The target was a Roadblock/LC7 domain-containing protein from Epibacterium ulvae.

Target sequence: MTPQRSRRAIEQELTAIRASAMGCGLVAFGDLKTQSVLAESRDAIWKGAQLERLFTEACQALSLLEHVAGQPDHLVALAPDEARIFVRHRHDIIMLAGADLTEMQALIPKVRDILHIGAT

Starting binder, a nanobody (numbered sequentially along the chain): QVQLVESGGGLVQAGGSLTLSCVASGRTSLILVMGWFRQAPGKEREFVAAINLRSGRTNYADSVKGRFTISRDDAKNTVYLQMNSLKPEETAVYYCAAVEFYPRGGRRVFLPYWGQGTQVTVSS

Folding the sequences together gives this model.
Amino acid sequence: MTPQRSRRAIEQELTAIRASAMGCGLVAFGDLKTQSVLAESRDAIWKGAQLERLFTEACQALSLLEHVAGQPDHLVALAPDEARIFVRHRHDIIMLAGADLTEMQALIPKVRDILHIGAT
Amino acid sequence: QVQLVESGGGLVQAGGSLTLSCVASGRTSLILVMGWFRQAPGKEREFVAAINLRSGRTNYADSVKGRFTISRDDAKNTVYLQMNSLKPEETAVYYCAAVEFYPRGGRRVFLPYWGQGTQVTVSS
């Protein structure tokens, strides 16, 4: 298969990731440099403006940590009823969000594979 | 659970100086890093300076090195940005940011926070 990088093709991949874990309601792909979402797949409960805000905040947190604390290849954030994981390769990021952190953490290797393939 | 409030913004002539403050309040005991970002009109928000509150390590964007200094007052949960030799292109809204870190068990959790921003205007 040719590595077609259209928004629709990327969103089909993101949907497959989201569907593989019952506790994941949001998967988004974006750019750290512009701090913008380029493609996404989300349950209806998630609003677009909420997605954009969370992605921007994650990019800034990653940047802050990288400057003075060192950075693992992913970041986990927790809120009372939701978990978020941000996986980075170069300036590409995939954000996962949902209710079940354990299921979403199991997705990290697959997310990394997609980031390596999508880095063109 | 953490609130960040910036102050010290305003109008200053090119070549002048300004000190920004960011006060953290609420449950601040786990804040690992604090720092500053800025967003000029029509541009993306960019990193300016950061400080690790555990180690004291600092870092700066290349464009501000030697002119800006980040510092802290741990007793007041406050971080300062001293900005010297200001240039017109540094006109922007300056945002304070902080990240809490929970290193317990096999799980590492980061909780980011942002202030509302303070306007800095550098006139030529």

Every structure and binding outcome described here came from computational prediction, and nothing was measured experimentally.

Round 1 introduced R57I in CDR2, where the binder's Arg57 had hydrogen-bonded to the backbone of target His67 and rested against target Val68. The result was a predicted gain, and the variant became the working design. Ile57 kept the Val68 contact without the hydrogen bond, so that bond appeared dispensable. Removing a long, flexible, charged side chain from beside a nonpolar residue may have been what helped.

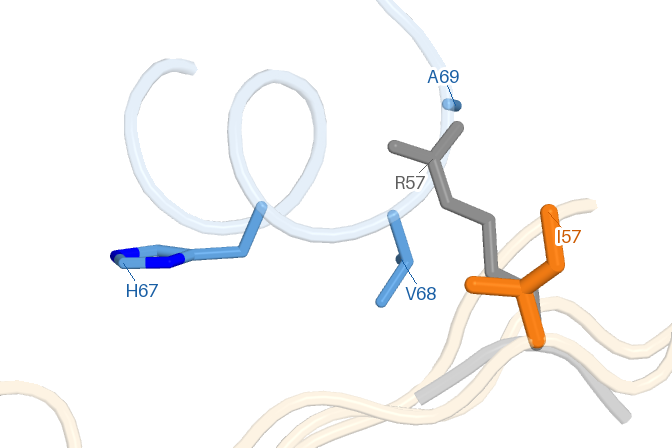
R57I near target His67, Val68 and Ala69, with the old side chain in gray, the new one in orange and target residues in blue. The close-ups each come from a single predicted structure, whose polar contacts are dashed; the discussion ignores those that don't recur across predictions.

Round 2 combined L32Y+V33F in CDR1. Binder Leu32 had only grazed target Leu65 and Ala69, while Val33 had packed against target Leu64, Leu65 and Val68. The variant was predicted to bind far worse and was discarded. The model could not place it reliably on the target, so no new contacts could be assigned. Two aromatic rings may have been too bulky for this surface, although their separate effects were unknown.

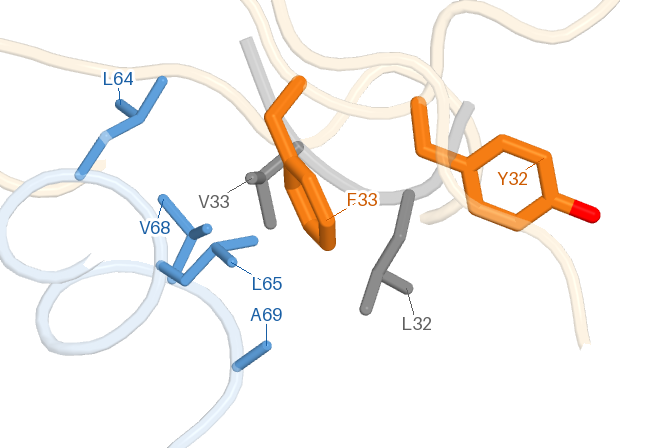
L32Y+V33F with target Leu64, Leu65, Val68 and Ala69.

In round 3, A50T replaced a small CDR2 residue that lay against target Val68. A large predicted loss followed, and Ala50 was retained. Again there was no dependable model of the complex. Threonine adds a branch and a hydroxyl group, either of which could be hard to accommodate in a close nonpolar contact.

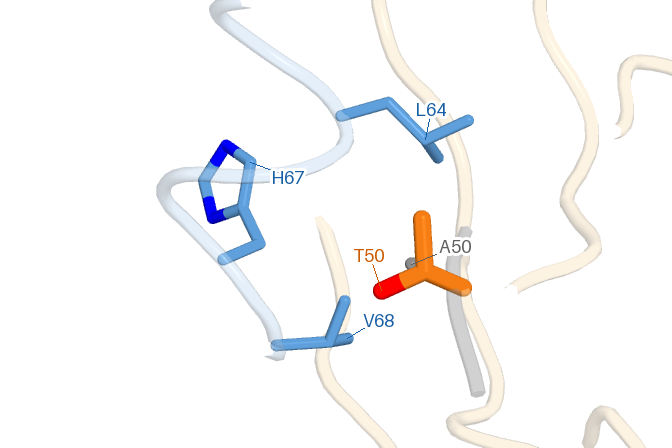
A50T beside target Leu64, His67 and Val68.

Round 4 tested R107N in CDR3, where the arginine had formed a hydrogen bond with target Gln105. This variant ranked higher in the predictions and was carried forward. Asn107 preserved the bond and also packed against Val76 on a target strand, suggesting that a short, neutral amide could supply the polar contact while sitting closer to the surface. Neighboring contacts shifted too. Binder Phe47 reached target Leu64 and binder Phe101 reached Leu65 and Leu75, while binder Val99, Val109 and Phe110 lost contact with Leu65, Val76 and Pro72, respectively.

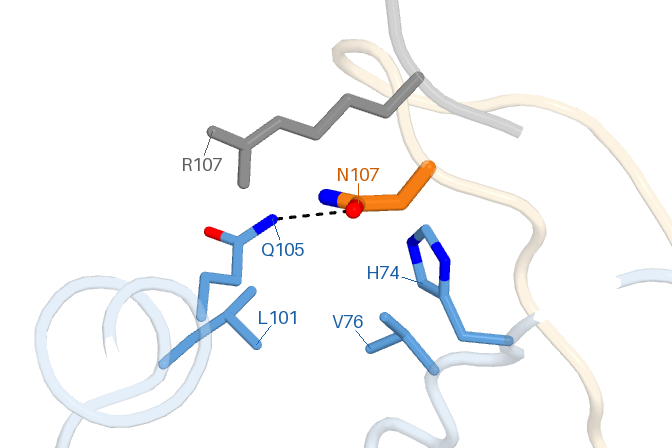
R107N with target His74, Val76, Leu101 and Gln105.

Round 5 made F101L, exchanging the CDR3 ring that now lay on target Leu65 and Leu75. By the model, the variant was more likely to bind, and it became the working design. The binder's new Leu101 only brushed Leu75. However, binder Val99 now packed on target Leu64 and Leu65, and framework Arg45 hydrogen-bonded to target Gln60, although binder Val33 lost Leu65 and Ala50 lost Leu64. The smaller side chain probably let its neighbors settle more favorably against the target helix.

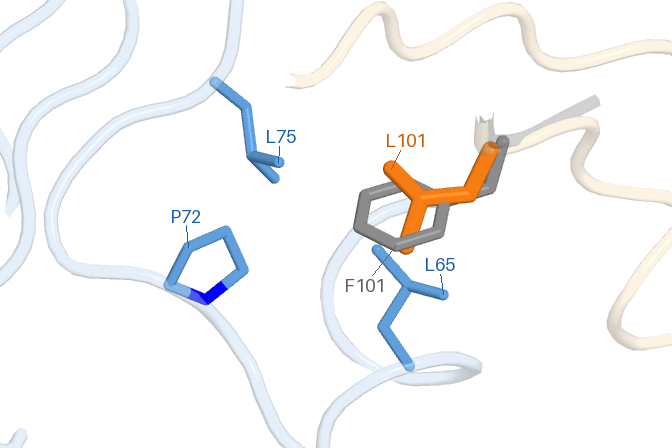
F101L near target Leu65, Pro72 and Leu75.

Round 6 brought together V33A+I57N+P103S. In the binder, Val33 had contacted target Leu64 and Val68, Ile57 had contacted Val68, and Pro103 in CDR3 had no persistent partner. The combination ranked far lower in the predictions and was dropped. Ala33 and Asn57 made only marginal contact with those target residues, and Ser103 remained without a partner. Binder Phe47, Ala50 and Val99 also came away from Leu64, Val68 and Leu65, respectively. Trimming Val33 may have loosened the whole nonpolar patch, but the round did not isolate that mutation.

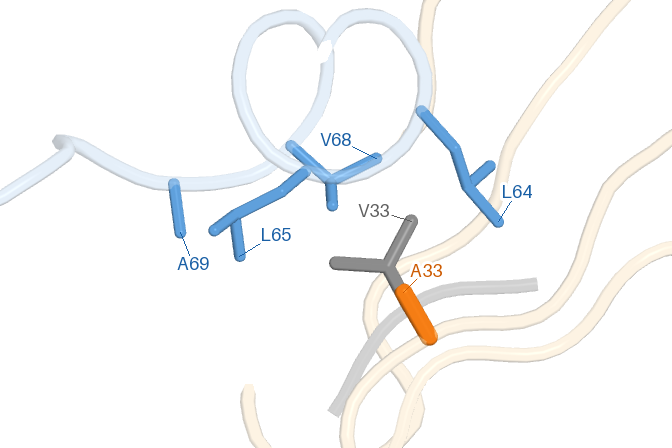
The V33A mutation with target Leu64, Leu65, Val68 and Ala69.

Round 7 examined R104Y, at a CDR3 position that packed against target Leu78. Predicted binding was essentially unchanged, so the working design kept its arginine. Tyr104 made the same contact. The aromatic ring and the aliphatic part of arginine apparently covered this leucine about equally well.

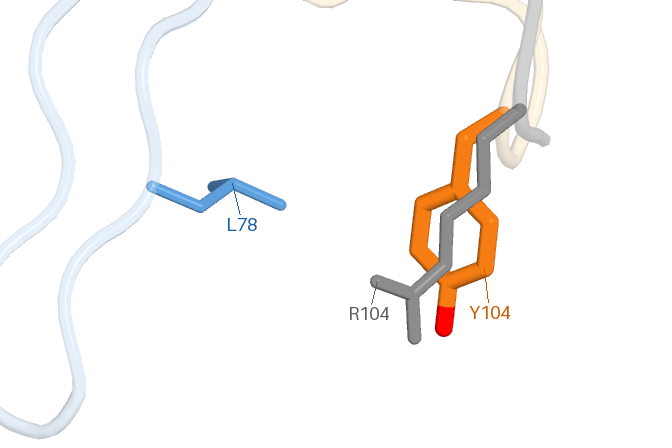
R104Y next to target Leu78.

Round 8 paired S55D+I57N in CDR2. Binder Ser55 had no lasting contact with the target, and Ile57 lay against target Val68. The variant ranked level with the working design in the predictions and was not adopted. Asp55 stayed clear of the target, while Asn57 traded side-chain packing for a hydrogen bond to the Val68 backbone. Binder Val33 and Ala50 regained Leu65 and Leu64, respectively, and Asn107 lost a hydrogen bond it had been making to target His74. Position 57 thus seemed to accept a compact polar residue as well as a nonpolar one, making I57N a less likely cause of the loss in round 6.

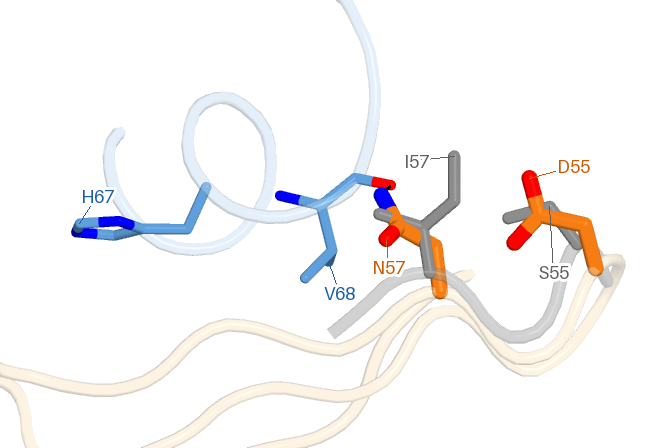
S55D+I57N, shown with target His67 and Val68.

Round 9 took S55D alone, replacing the same noncontacting serine. The model registered neither a gain nor a loss, and Ser55 stayed. The aspartate found no partner, consistent with a position outside the interface. The contact of binder Val99 with target Leu64 and the bond from binder Asn107 to target His74 both disappeared without evident cost.

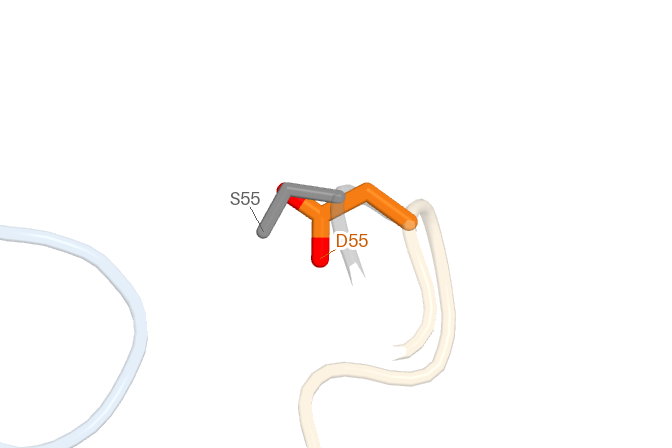
S55D, with no target residue close enough to be drawn.

In round 10, I51L altered a CDR2 residue that made only glancing contact with target Val68. The variant was predicted to bind about as well as the working design and was set aside. Leu51 was equally peripheral, although binder Asn59 gained a hydrogen bond to target His67. Exchanging these similar side chains probably left the binding surface much as it was.

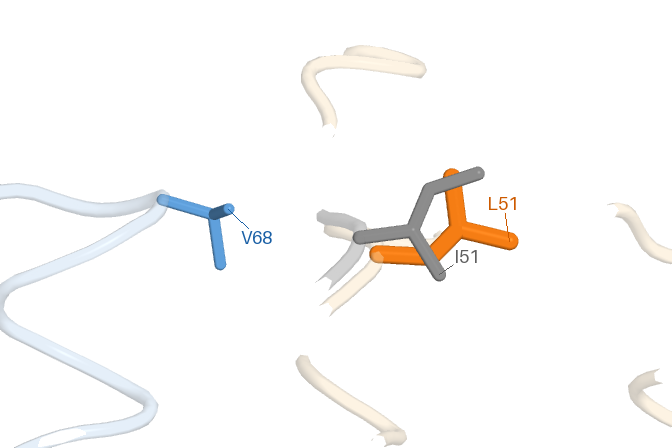
I51L near target Val68.

Round 11 introduced N52I. This CDR2 asparagine had both packed against target Val68 and hydrogen-bonded to its backbone. The model judged the variant much less likely to bind and gave no trustworthy arrangement of the complex, so Asn52 was kept. An isoleucine side chain cannot form hydrogen bonds, and it may have left the target backbone without a partner while crowding the site with its branch.

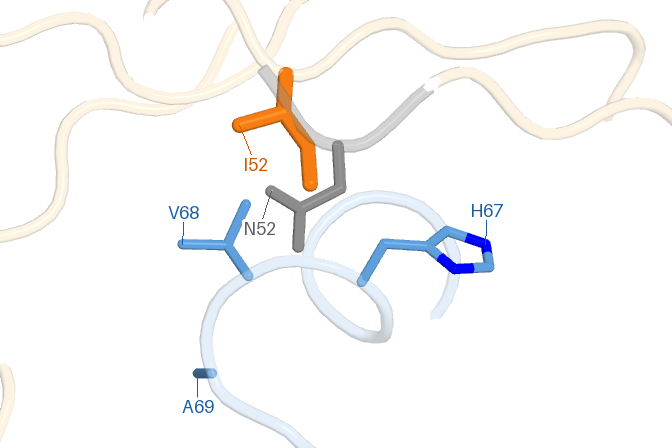
N52I with target His67, Val68 and Ala69.

Round 12 tested F110L in CDR3. The binder's phenylalanine had sat among target Leu62, Leu75, Ala77 and Phe86, with its backbone hydrogen-bonded to that of target Val76. The mutation gave a predicted loss and was rejected. Leu110 maintained the backbone pairing but packed on Leu65 in place of the former partners, and binder Asn107 lost its bond to target His74. The leucine was probably too small to fill the hydrophobic pocket between the target's helix and strands.

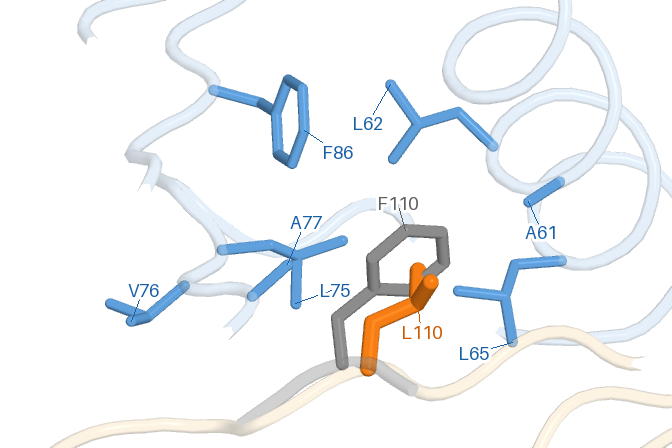
F110L among target Ala61, Leu62, Leu65, Leu75, Val76, Ala77 and Phe86.

Round 13 changed three CDR3 residues with R104Y+R108T+P112A. Binder Arg104 had contacted target Leu78, Arg108 had packed on Pro72 and paired through its backbone with Val76, and Pro112 had rested on Ala61. The variant was predicted to bind better, and all three mutations entered the working design. Tyr104 still covered Leu78, Thr108 kept the arginine's contacts and added Leu75, and Ala112 scarcely reached Ala61. Binder Leu101 and Phe110 gained packing on target Leu65 and Val76, respectively. Because R104Y alone had been neutral, the gain probably involved the other mutations or the combination. Threonine favors extended backbones and may have supported the strand pairing, but it was not tested separately.

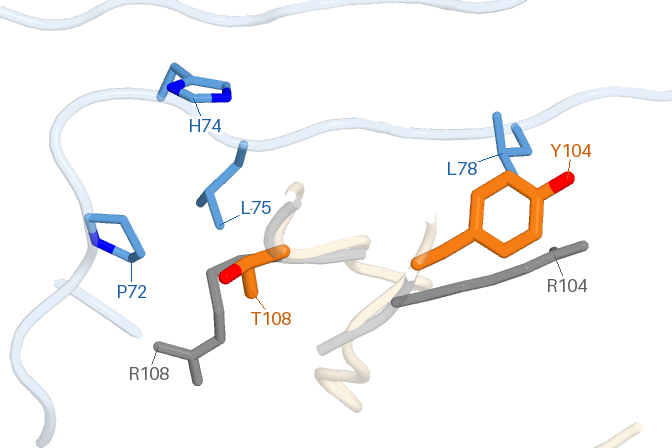
R104Y+R108T with target Pro72, His74, Leu75 and Leu78.

Round 14 made L101W, where the binder's leucine was packing against target Leu65. The predicted loss was large, and the leucine was retained. Trp101 touched both Leu65 and Pro72, and binder Phe110 gained contact with target Ala61, so the contacts alone did not explain the result. Since leucine had also outranked phenylalanine here, large rings may have interfered with the fit of the surrounding loop.

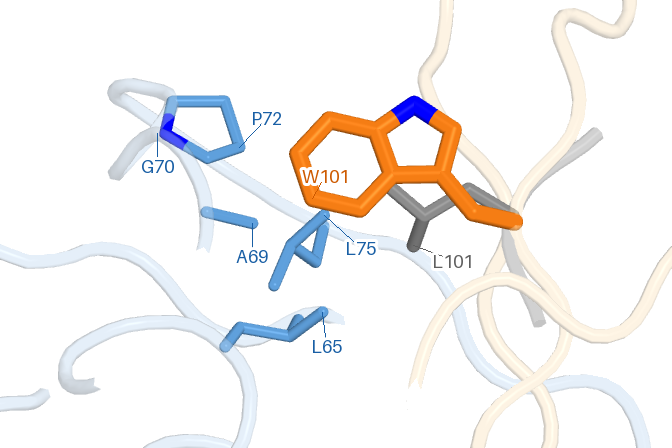
L101W with target Leu65, Ala69, Gly70, Pro72 and Leu75.

In round 15, L32I replaced the CDR1 leucine that lightly touched target Leu65 and Ala69. The variant ranked far lower by the model and was not kept. Ile32 only skimmed Leu65. Binder Phe47 lost target Leu64, and Val99 lost Ala61 and Leu64, whereas binder Tyr104, Phe110 and Leu111 gained target Leu101, Leu65 and Leu78, respectively. The slight direct contact could hardly account for so large an effect. Leu32 may instead have supported a loop shape that held the binder against the helix.

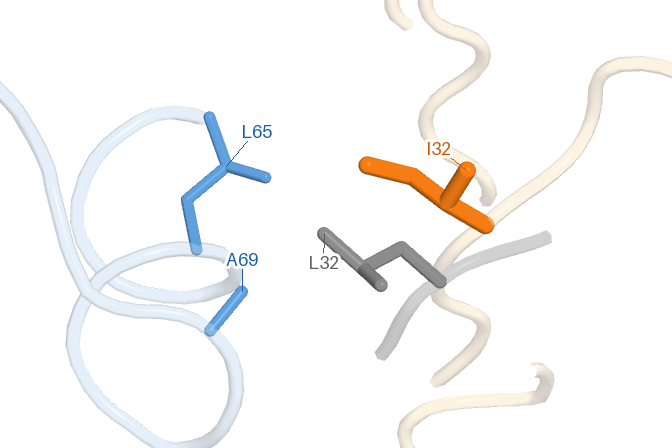
L32I beside target Leu65 and Ala69.

Round 16 applied S55D to the updated working design, in which Ser55 still lacked a stable target contact. The prediction again showed no appreciable difference, and the serine remained. Asp55 also made no contact, reinforcing the view that a negative charge here had little effect.

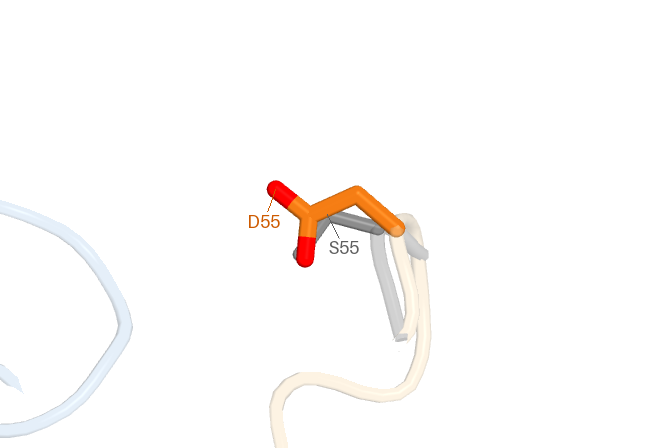
S55D, without any target residue in drawing range.

Round 17 combined P103S+G105L in CDR3. Binder Pro103 had no regular partner, and Gly105 just reached target Gln105. The pair produced a predicted gain and was adopted. Ser103 made no steady contact, Leu105 lightly touched target Leu101 and Gln105, and binder Tyr104 now packed on target Leu101. Replacing both a proline and a glycine may have reshaped the loop toward that helix, although neither mutation could be credited individually.

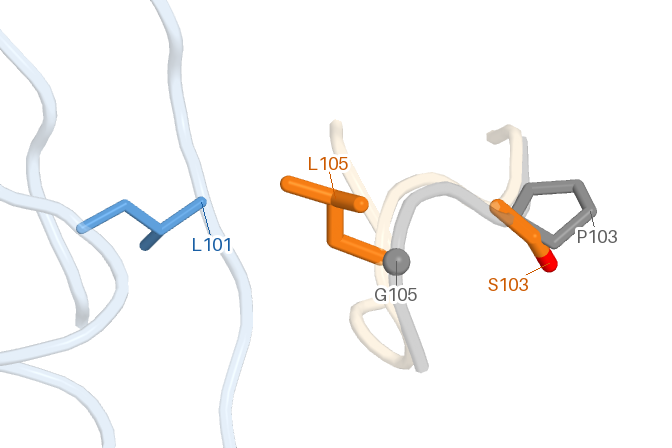
P103S+G105L near target Leu101.

The round 17 variant was the best overall, carrying R57I+F101L+P103S+R104Y+G105L+R107N+R108T+P112A. It was predicted to bind far better than the starting nanobody, and its interface was modelled with confidence.

Final sequence: QVQLVESGGGLVQAGGSLTLSCVASGRTSLILVMGWFRQAPGKEREFVAAINLRSGITNYADSVKGRFTISRDDAKNTVYLQMNSLKPEETAVYYCAAVELYSYLGNTVFLAYWGQGTQVTVSS

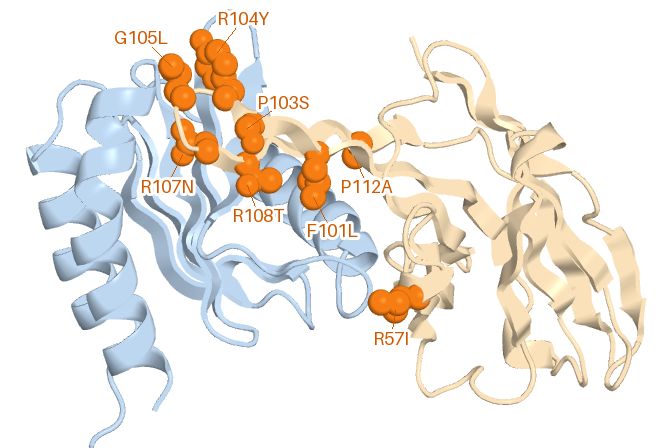
The final complex, with the target in pale blue, the binder in pale orange and side chains that differ from the start as orange spheres.

Taken together, the predictions favored close, mostly nonpolar coverage of target Leu64, Leu65 and Val68. The binder supplied this through compact side chains at Val33, Ala50, Val99 and Leu101, together with framework Phe47, while Phe37, Arg45 and Trp114 engaged target Gln60. At the Val68 backbone, the model preferred the hydrogen-bonding amide of Asn52, and position 57 accepted isoleucine or asparagine. On the target's strands, it favored backbone pairing of binder residues 108 and 110 with Val76, an aromatic Phe110 in the pocket formed by Leu62, Leu75, Ala77 and Phe86, and a short polar Asn107 reaching His74 and Gln105. Binder Tyr104 extended the interface over target Leu78 and Leu101.

The predictions disfavored arginine at binder positions 57 and 107, large rings at 101, threonine at 50, isoleucine at 32 or 52, and leucine at 110. Variants that enlarged or shrank Val33 also ranked far lower, though always alongside other mutations. The changes tried at positions 51 and 55 made no appreciable difference to predicted binding.